Interviewer: The target is an SCP2 domain-containing protein from Halobacteria, with this sequence: MSSFPSEEWVESAATALAADEQFARASRAFSTTIRFDFGETACAFGVDEGELTVYDDPELVSWAFALRAPETVWQQMLSETPPAPYHDLLGAWLRGDLVLEGDLKTAIQHLRALKRTLEVFREVDDE

The starting design is an 81-residue minibinder: SGALVALVRGDVAVQKSTLKILTKKGFLSKQEAIDVVDNWVVQLDSDKKELKAELGDKKEAEQVEKDFNGFMKSLIDHVNN

The two are predicted to dock like this:
């Protein structure tokens, strides 16, 4: 059984994102390395013109930007019907509930890819 | 294609609002906002081409061209004003 934010959930989420055609399209102009920090767990992946590489040890990855929030904030953002302002990353970020660290310009350039990332993460089943 | 264009129109509105907020608060410089828009325009041009290639109807493809060119111009105008 795997549930957010278990290591097994994180592996499933990264695998789902790597296979997602809409994410690949939205990230076609995107070459960067991103960290998602869920509190007790994290993932890091590189994106190279729509192609995703999932890193084995996120603590050993030099990331361009990171999205960090407590597990409870992520639970709200990843729910089937997120409450406002948790429909998207900007709302949570402007409230101070989500922290964006690093290259803000790159993160904002790729808001559509990040939006699709949330949508994919929301669809990952808890087992 | 009409549903996809409506989604993109909504995304463009969010993009403009985001840039306005971030530049007003000083998180992005004017040049950084221009760089962001340039990147978004590249993404929209790619979307336009892909969608037109999927459409079999010439008039629908022409409308997609017009709509997406409008989105791109709207973003460019937004960041320059």
């Amino acid at each position: 059984m795997s549930s957010f934010p278990s290591e097994e959930w994180v592996e499933s989420a990264a695998t789902a994102l790597a296979a997602d055609e809409q994410f690949a399209r939205a990230s076609r102009a995107f070459s960067t390395t991103i960290r998602f920090d869920f509190g007790e767990t994290a993932c890091a992946f590189g994106v190279d013109e729509g192609e995703l590489t999932v890193y084995d040890d996120p603590e050993l990855v030099s990331w361009a930007f990171a999205l960090r929030a407590p597990e409870t904030v992520w639970q709200q953002m990843l729910s089937e019907t997120p409450p406002a302002p948790y429909h998207d990353l900007l709302g949570a970020w402007l409230r101070g509930d989500l922290v964006l660290e690093g290259d803000l310009k790159t993160a904002i350039q790729h808001l559509r890819a990040l939006k699709r990332t949330l949508e994919v993460f929301r669809e990952v089943d808890d087992e | 294609s009409g549903a996809l264009v409506a989604l993109v129109r909504g995304d463009v509105a969010v993009q403009k609002s985001t840039l306005k907020i971030l530049t007003k608060k000083g998180f992005l410089s004017k040049q950084e906002a221009i760089d962001v828009v340039d990147n978004w325009v590249v993404q929209l041009d790619s979307d336009k081409k892909e969608l037109k290639a999927e459409l079999g109807d010439k008039k629908e493809a022409e409308q997609v061209e017009k709509d997406f060119n409008g989105f791109m111009k709207s973003l460019i105008d937004h960041v320059n004003n």

Where do they meet?

Designer: Two binder helices and their connecting loop cover a mostly helical site. The target offers a hydrophobic patch of L90, W93, L94, L104, I108 and L111, along with polar Q109 and the positively charged R25, R28, K105, R112 and K115. All structures and outcomes here are computed predictions, not measurements.

Interviewer: In the binder's loop, F27 rests against target W93. After the swap F27N, does predicted binding go down?

Designer: Yes, it goes down, so the start remains our working design. N27 only grazes target L104, and the binder shifts. Its K25 now meets target W93, while its D11 loses salt bridges to target R112 and K115. The aromatic contact probably helps hold the whole binder in place.

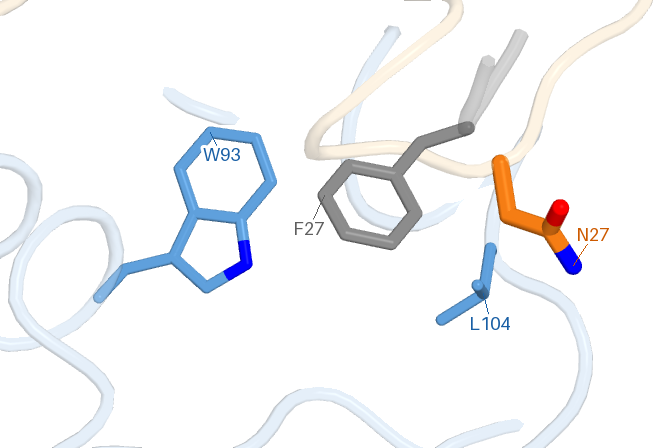
F27N is shown with target W93 and L104, with the old side chain gray, the new one orange and target residues blue. Throughout, dashed lines are the polar contacts of just the one model drawn; some don't hold up in repeat predictions, and the text doesn't count them.

Interviewer: On the binder's first helix, I21 touches target L94. Does the I21Y candidate retain less affinity?

Designer: No, it is predicted to retain about the same, and I21 stays. Tyrosine also meets L94, so the larger ring seems to add little.

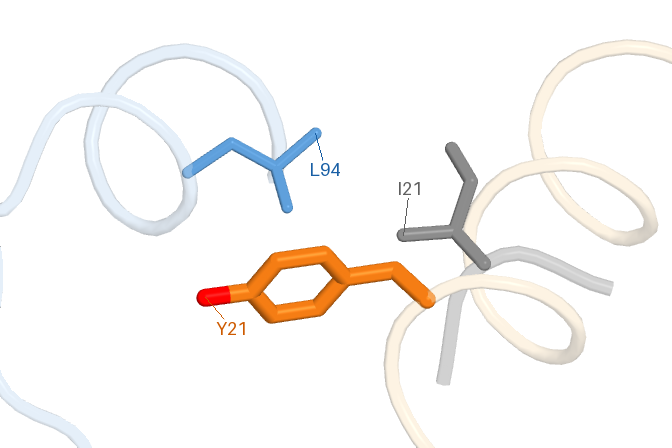
I21Y is shown beside target L94.

Interviewer: Binder L22 sits against target W93 and I108. Can you tell me whether L22N damages the interface?

Designer: Yes, predicted binding suffers badly, and L22 stays. The candidate cannot be placed reliably, so its contacts are unknown. A polar amide is probably a poor substitute for leucine against two hydrophobic side chains.

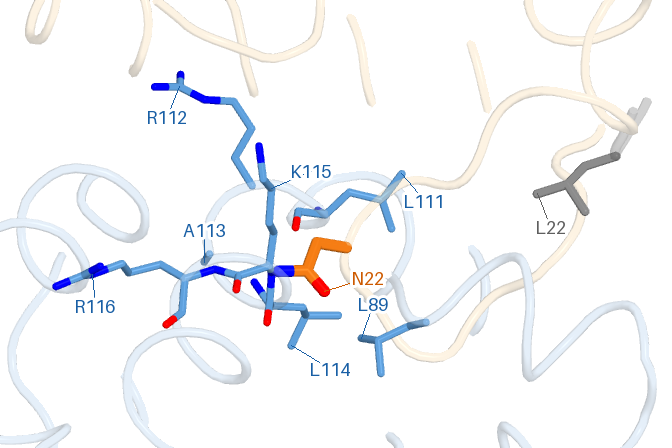
L22N is overlaid on the earlier design's pose, with target residues including L111, R112 and K115.

Interviewer: On the binder's second helix, E32 lies against target K105. Is E32R likely to be harmful?

Designer: No, it is predicted to be neutral, and it is not adopted. Arginine still lies against K105 despite the like charges, while binder D35 loses its salt bridge to that lysine. A negative charge at position 32 appears dispensable.

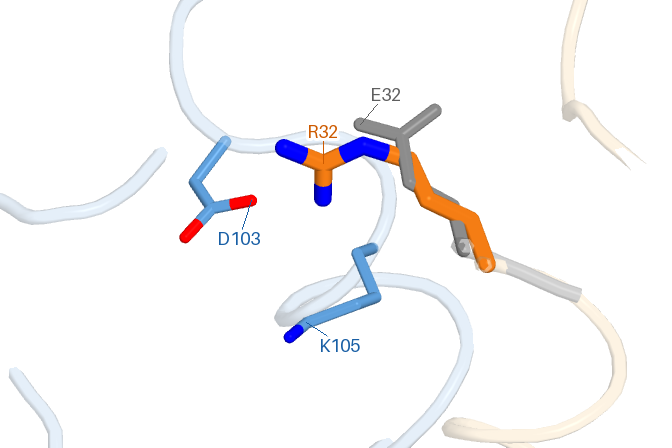
E32R is shown with target D103 and K105.

Interviewer: Farther along that helix, E50 forms salt bridges with target R25 and R28. Suppose someone swaps in E50H. Is that an upgrade?

Designer: Yes, a predicted upgrade, and it enters the working design. Histidine rests against R28 and hydrogen-bonds to it. Its ring may fit well against the flat end of the arginine, though the contacts alone do not explain why that beats the salt bridges.

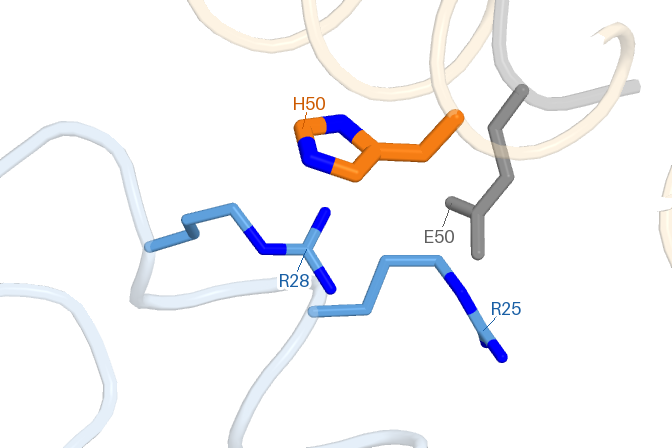
E50H is shown with target R25 and R28.

Interviewer: Binder Q43 touches target A29 and F30 and hydrogen-bonds to the backbone of target Q109. Does binding drop after Q43V?

Designer: Yes, it is expected to drop, so Q43 stays. Valine touches target A26 instead. It is shorter and its side chain cannot hydrogen-bond, which suggests that glutamine's reach and amide matter here.

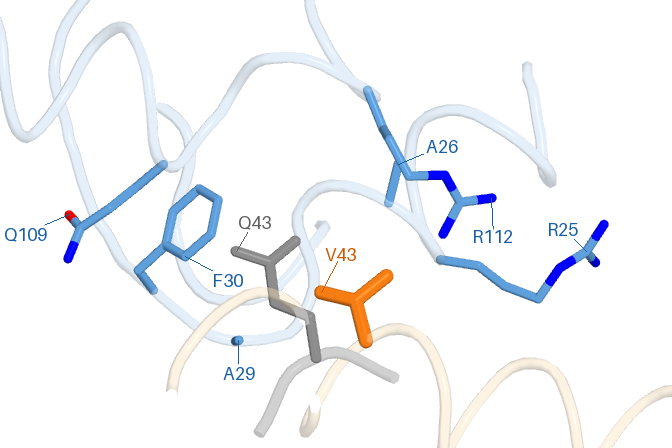
Q43V is shown with target residues including A26, A29, F30 and Q109.

Interviewer: Early in the binder's first helix, L7 just brushes target Q22. Does the L7E candidate keep less affinity?

Designer: No, computed affinity is about the same, and L7 stays. Glutamate also only brushes Q22, probably too lightly for its charge to matter.

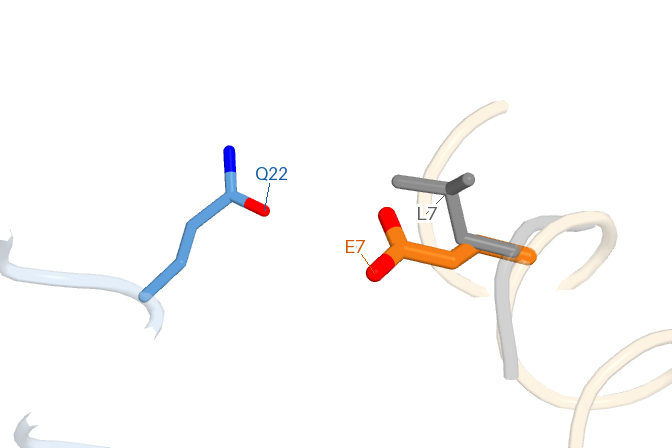
L7E is shown beside target Q22.

Interviewer: V36, on the binder's second helix, contacts target I108 and Q109. Does V36M damage the interface?

Designer: No, modelled binding holds, though the swap is not kept. Methionine reaches target K105 and I108. Binder V14 gains contact with target L111, but binder W40 loses its hydrogen bond to the backbone of I108. Such gains and losses may cancel.

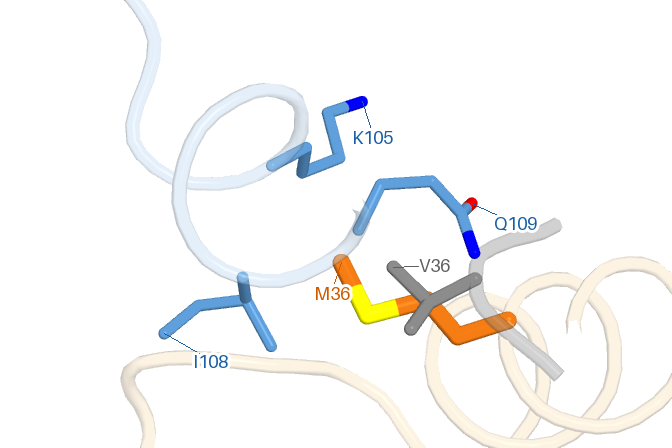
V36M is shown with target K105, I108 and Q109.

Interviewer: Back at binder E32, against target K105, is E32I likely to harm binding?

Designer: Yes, the predicted harm is large, and E32 stays. No dependable bound arrangement emerges, so contacts cannot explain it. Since arginine is tolerated, the position may need a long, flexible, polar side chain, whereas isoleucine is hydrophobic and branches close to the backbone.

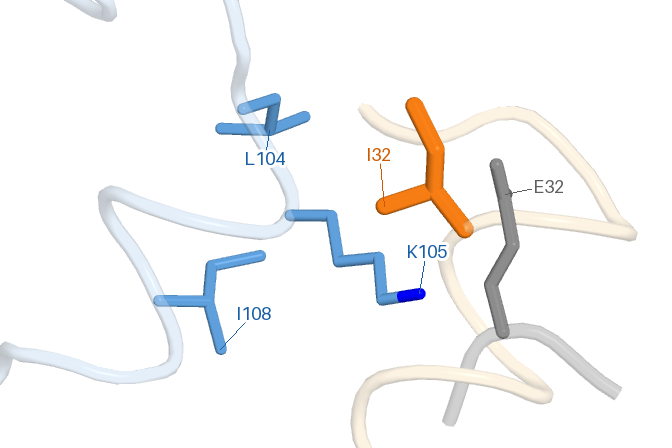
E32I is shown with target L104, K105 and I108.

Interviewer: Near the end of the binder's first helix, K25 grazes target L94. Would K25G be an upgrade?

Designer: No, the prediction is more of a wash, and K25 stays. Glycine makes no consistent contact with the target, so the lysine's light touch probably contributes little.

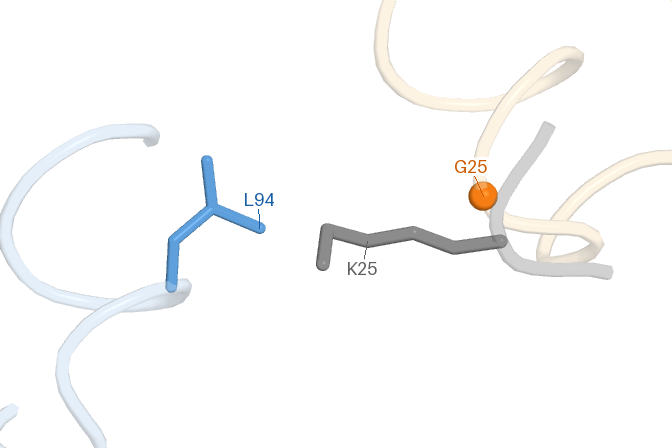
K25G is shown near target L94.

Interviewer: N39, on the binder's second helix, leans on target Q109. Does binding go down with N39S?

Designer: No, predicted binding goes up instead, and N39S joins E50H in the working design. Serine still touches Q109. Its small hydroxyl side chain may fit more comfortably beside the glutamine's amide, though the unchanged partner leaves the reason uncertain.

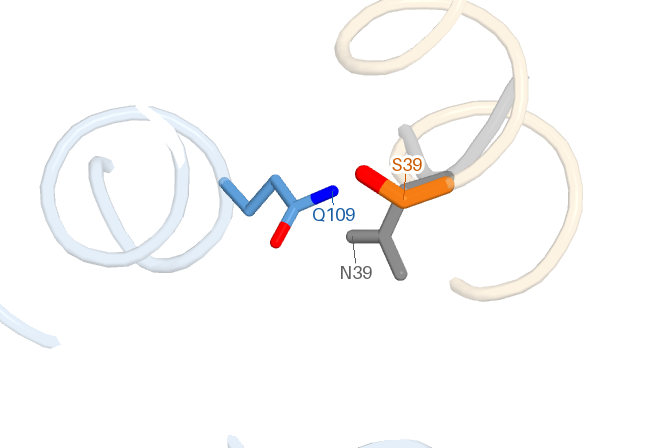
N39S is shown beside target Q109.

Interviewer: Near the binder's N-terminus, L4 presses against target R25. Does the L4V candidate retain less affinity than the working design?

Designer: No, it is predicted to hold more, so L4V is carried forward too. Valine hardly reaches R25, while L28 in the binder's loop gains contact with target K105. Less bulk at one end may let the binder settle better elsewhere.

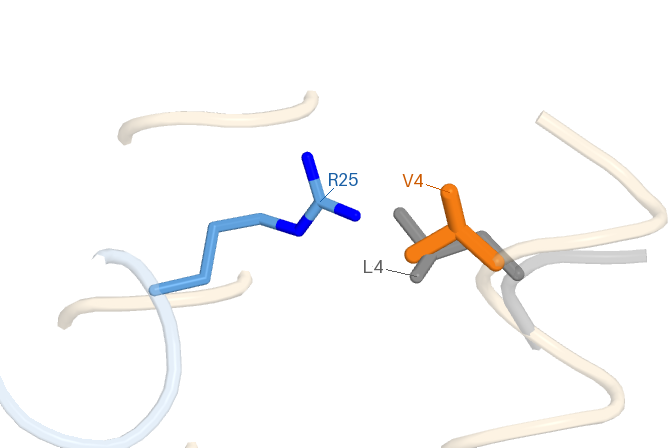
L4V is shown near target R25.

Interviewer: Binder K25 now rests on target L94. Can you say whether K25R damages the interface?

Designer: No, binding is expected to hold, and lysine stays. Arginine only skims L94. Together with the glycine result, that suggests little depends on this side chain.

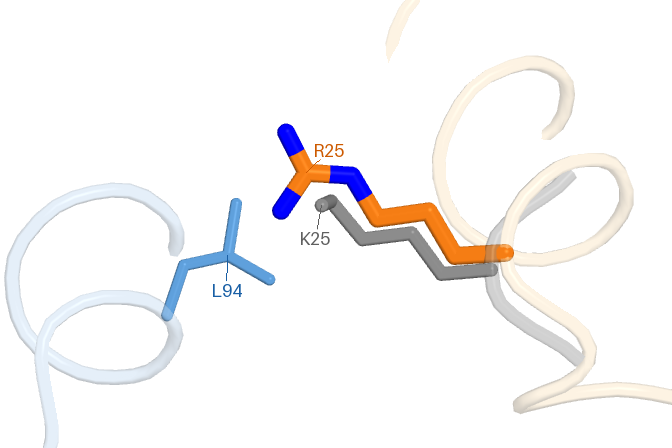
K25R is shown near target L94.

Interviewer: T18, on the binder's first helix, sits against target L90 and L111. Is T18V likely to be harmful?

Designer: Yes, it is predicted to be harmful, so T18 stays. Valine keeps both partners and adds target I108, but binder D11 and Q15 no longer nestle against target R112. Replacing the hydroxyl with a methyl may subtly change how the helix sits, so more hydrophobic contact need not help.

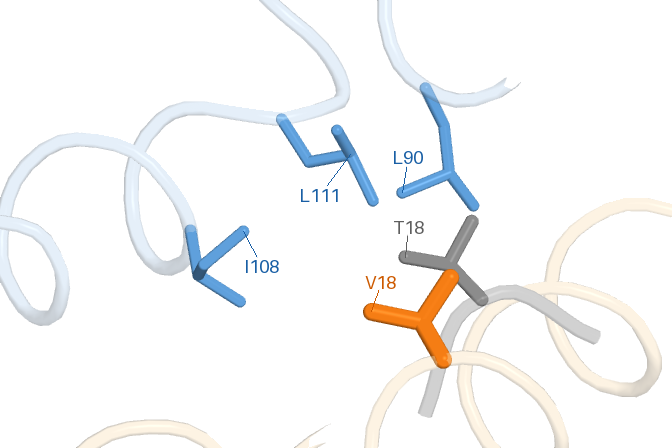
T18V is shown with target L90, I108 and L111.

Interviewer: Suppose binder E32, still touching target K105, becomes glutamine. Is E32Q an upgrade?

Designer: No, it is a predicted wash, and E32 stays. Glutamine keeps the K105 contact. Negative, positive and neutral side chains all serve here, which supports the idea that length and polarity matter more than charge.

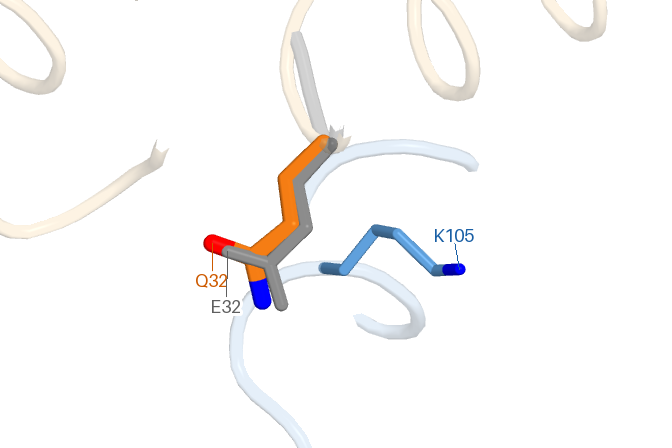
E32Q is shown beside target K105.

Interviewer: Returning to binder T18, against target L90 and L111, does binding fall after T18N?

Designer: Yes, predicted binding falls sharply, and threonine stays. Asparagine keeps L90 but loses L111, and binder S39 loses a hydrogen bond to target Q109. Valine preserves threonine's branched shape and costs less, so shape probably matters most, with the hydroxyl adding something.

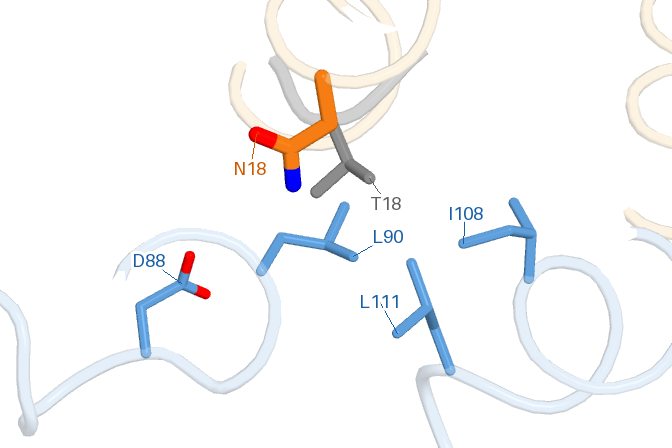
T18N is shown with target D88, L90, I108 and L111.

Interviewer: A helical turn away, binder Q15 touches target R112. Does the Q15L candidate hold less affinity?

Designer: No, modelled affinity is about the same, and Q15 stays. Leucine leaves R112 and just grazes target I108. Nearby contacts reshuffle, with binder T18 trading target L111 for I108, apparently to no net effect.

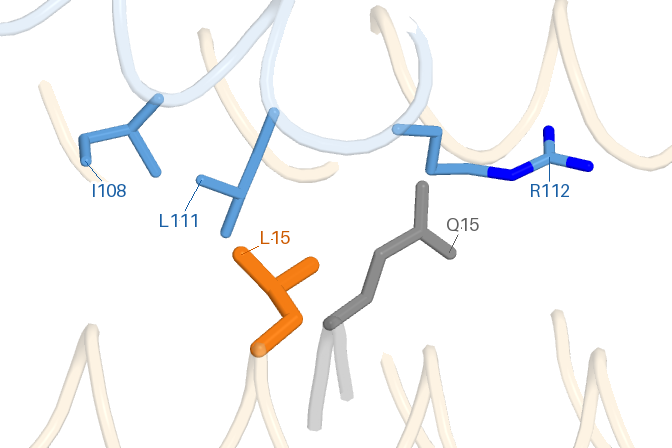
Q15L is shown with target I108, L111 and R112.

Interviewer: On the same helix, D11 forms salt bridges with target R112 and K115. Does D11N damage the interface?

Designer: Yes, predicted binding suffers greatly, so D11 stays. The candidate has no trustworthy placement on the target. Asparagine is nearly the same size as aspartate but uncharged, which points to the negative charge as what those basic residues need.

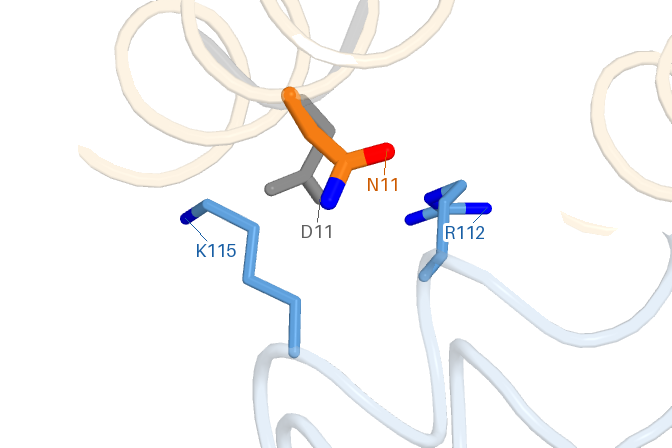
D11N is overlaid on the earlier design's pose, with target R112 and K115.

Interviewer: Binder L7 now lies against target Q22. Is L7S likely to hurt binding?

Designer: No, it is expected to be neutral, and L7 stays. Serine hydrogen-bonds to Q22, and binder D47 gains a salt bridge to target R25, while binder K25 slips off target L94. With glutamate also tolerated, this position seems permissive.

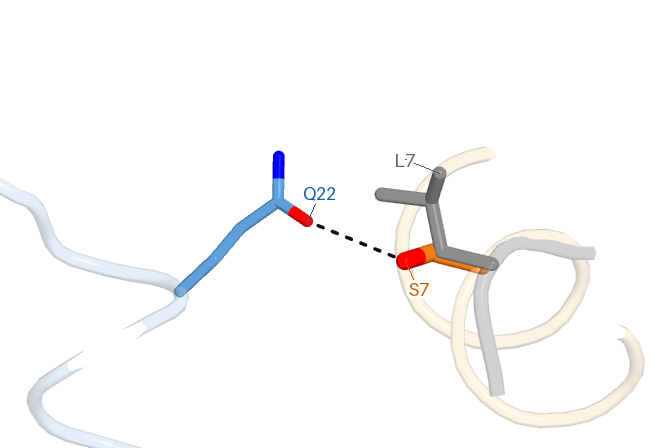
L7S is shown beside target Q22.

Interviewer: Which candidate ranks best overall?

Designer: The one carrying L4V, N39S and E50H. Its interface is confidently modelled, and it is predicted to bind far better than the start. Its sequence is: SGAVVALVRGDVAVQKSTLKILTKKGFLSKQEAIDVVDSWVVQLDSDKKHLKAELGDKKEAEQVEKDFNGFMKSLIDHVNN

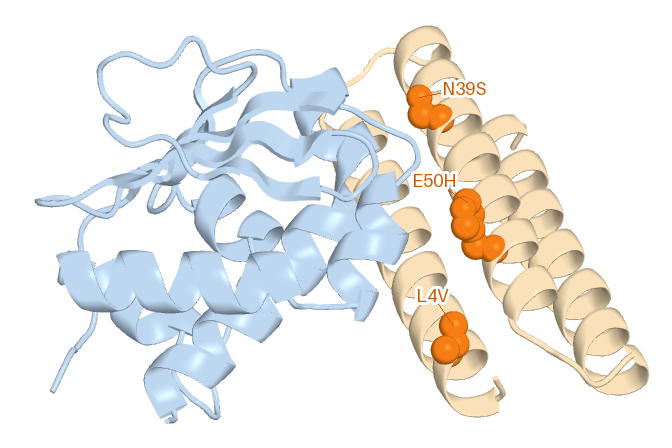
The whole complex is shown with the target pale blue, the binder pale orange and the side chains from L4V, N39S and E50H as orange spheres.

Interviewer: What does this target want from a binder?

Designer: The predictions favor hydrophobic side chains against target W93, with leucine at binder position 22 and an aromatic ring at 27, plus threonine at 18 against target L90 and L111. They favor a negative charge at 11 for target R112 and K115, and glutamine at 43 to reach the backbone of target Q109. Binder W40 also bonds to the target backbone there, and binder D35 and D47 pair with target K105 and R112 respectively, though no swap tests them.

Modelled binding improves with valine at binder position 4, serine at 39 and histidine at 50, so a basic target residue does not always call for an acidic partner. Positions 7, 15, 21, 25 and 36 tolerate the swaps discussed without gain, and 32 accepts long polar side chains regardless of charge. The predictions argue against asparagine at 11, 18, 22 or 27, valine at 18 or 43, and isoleucine at 32.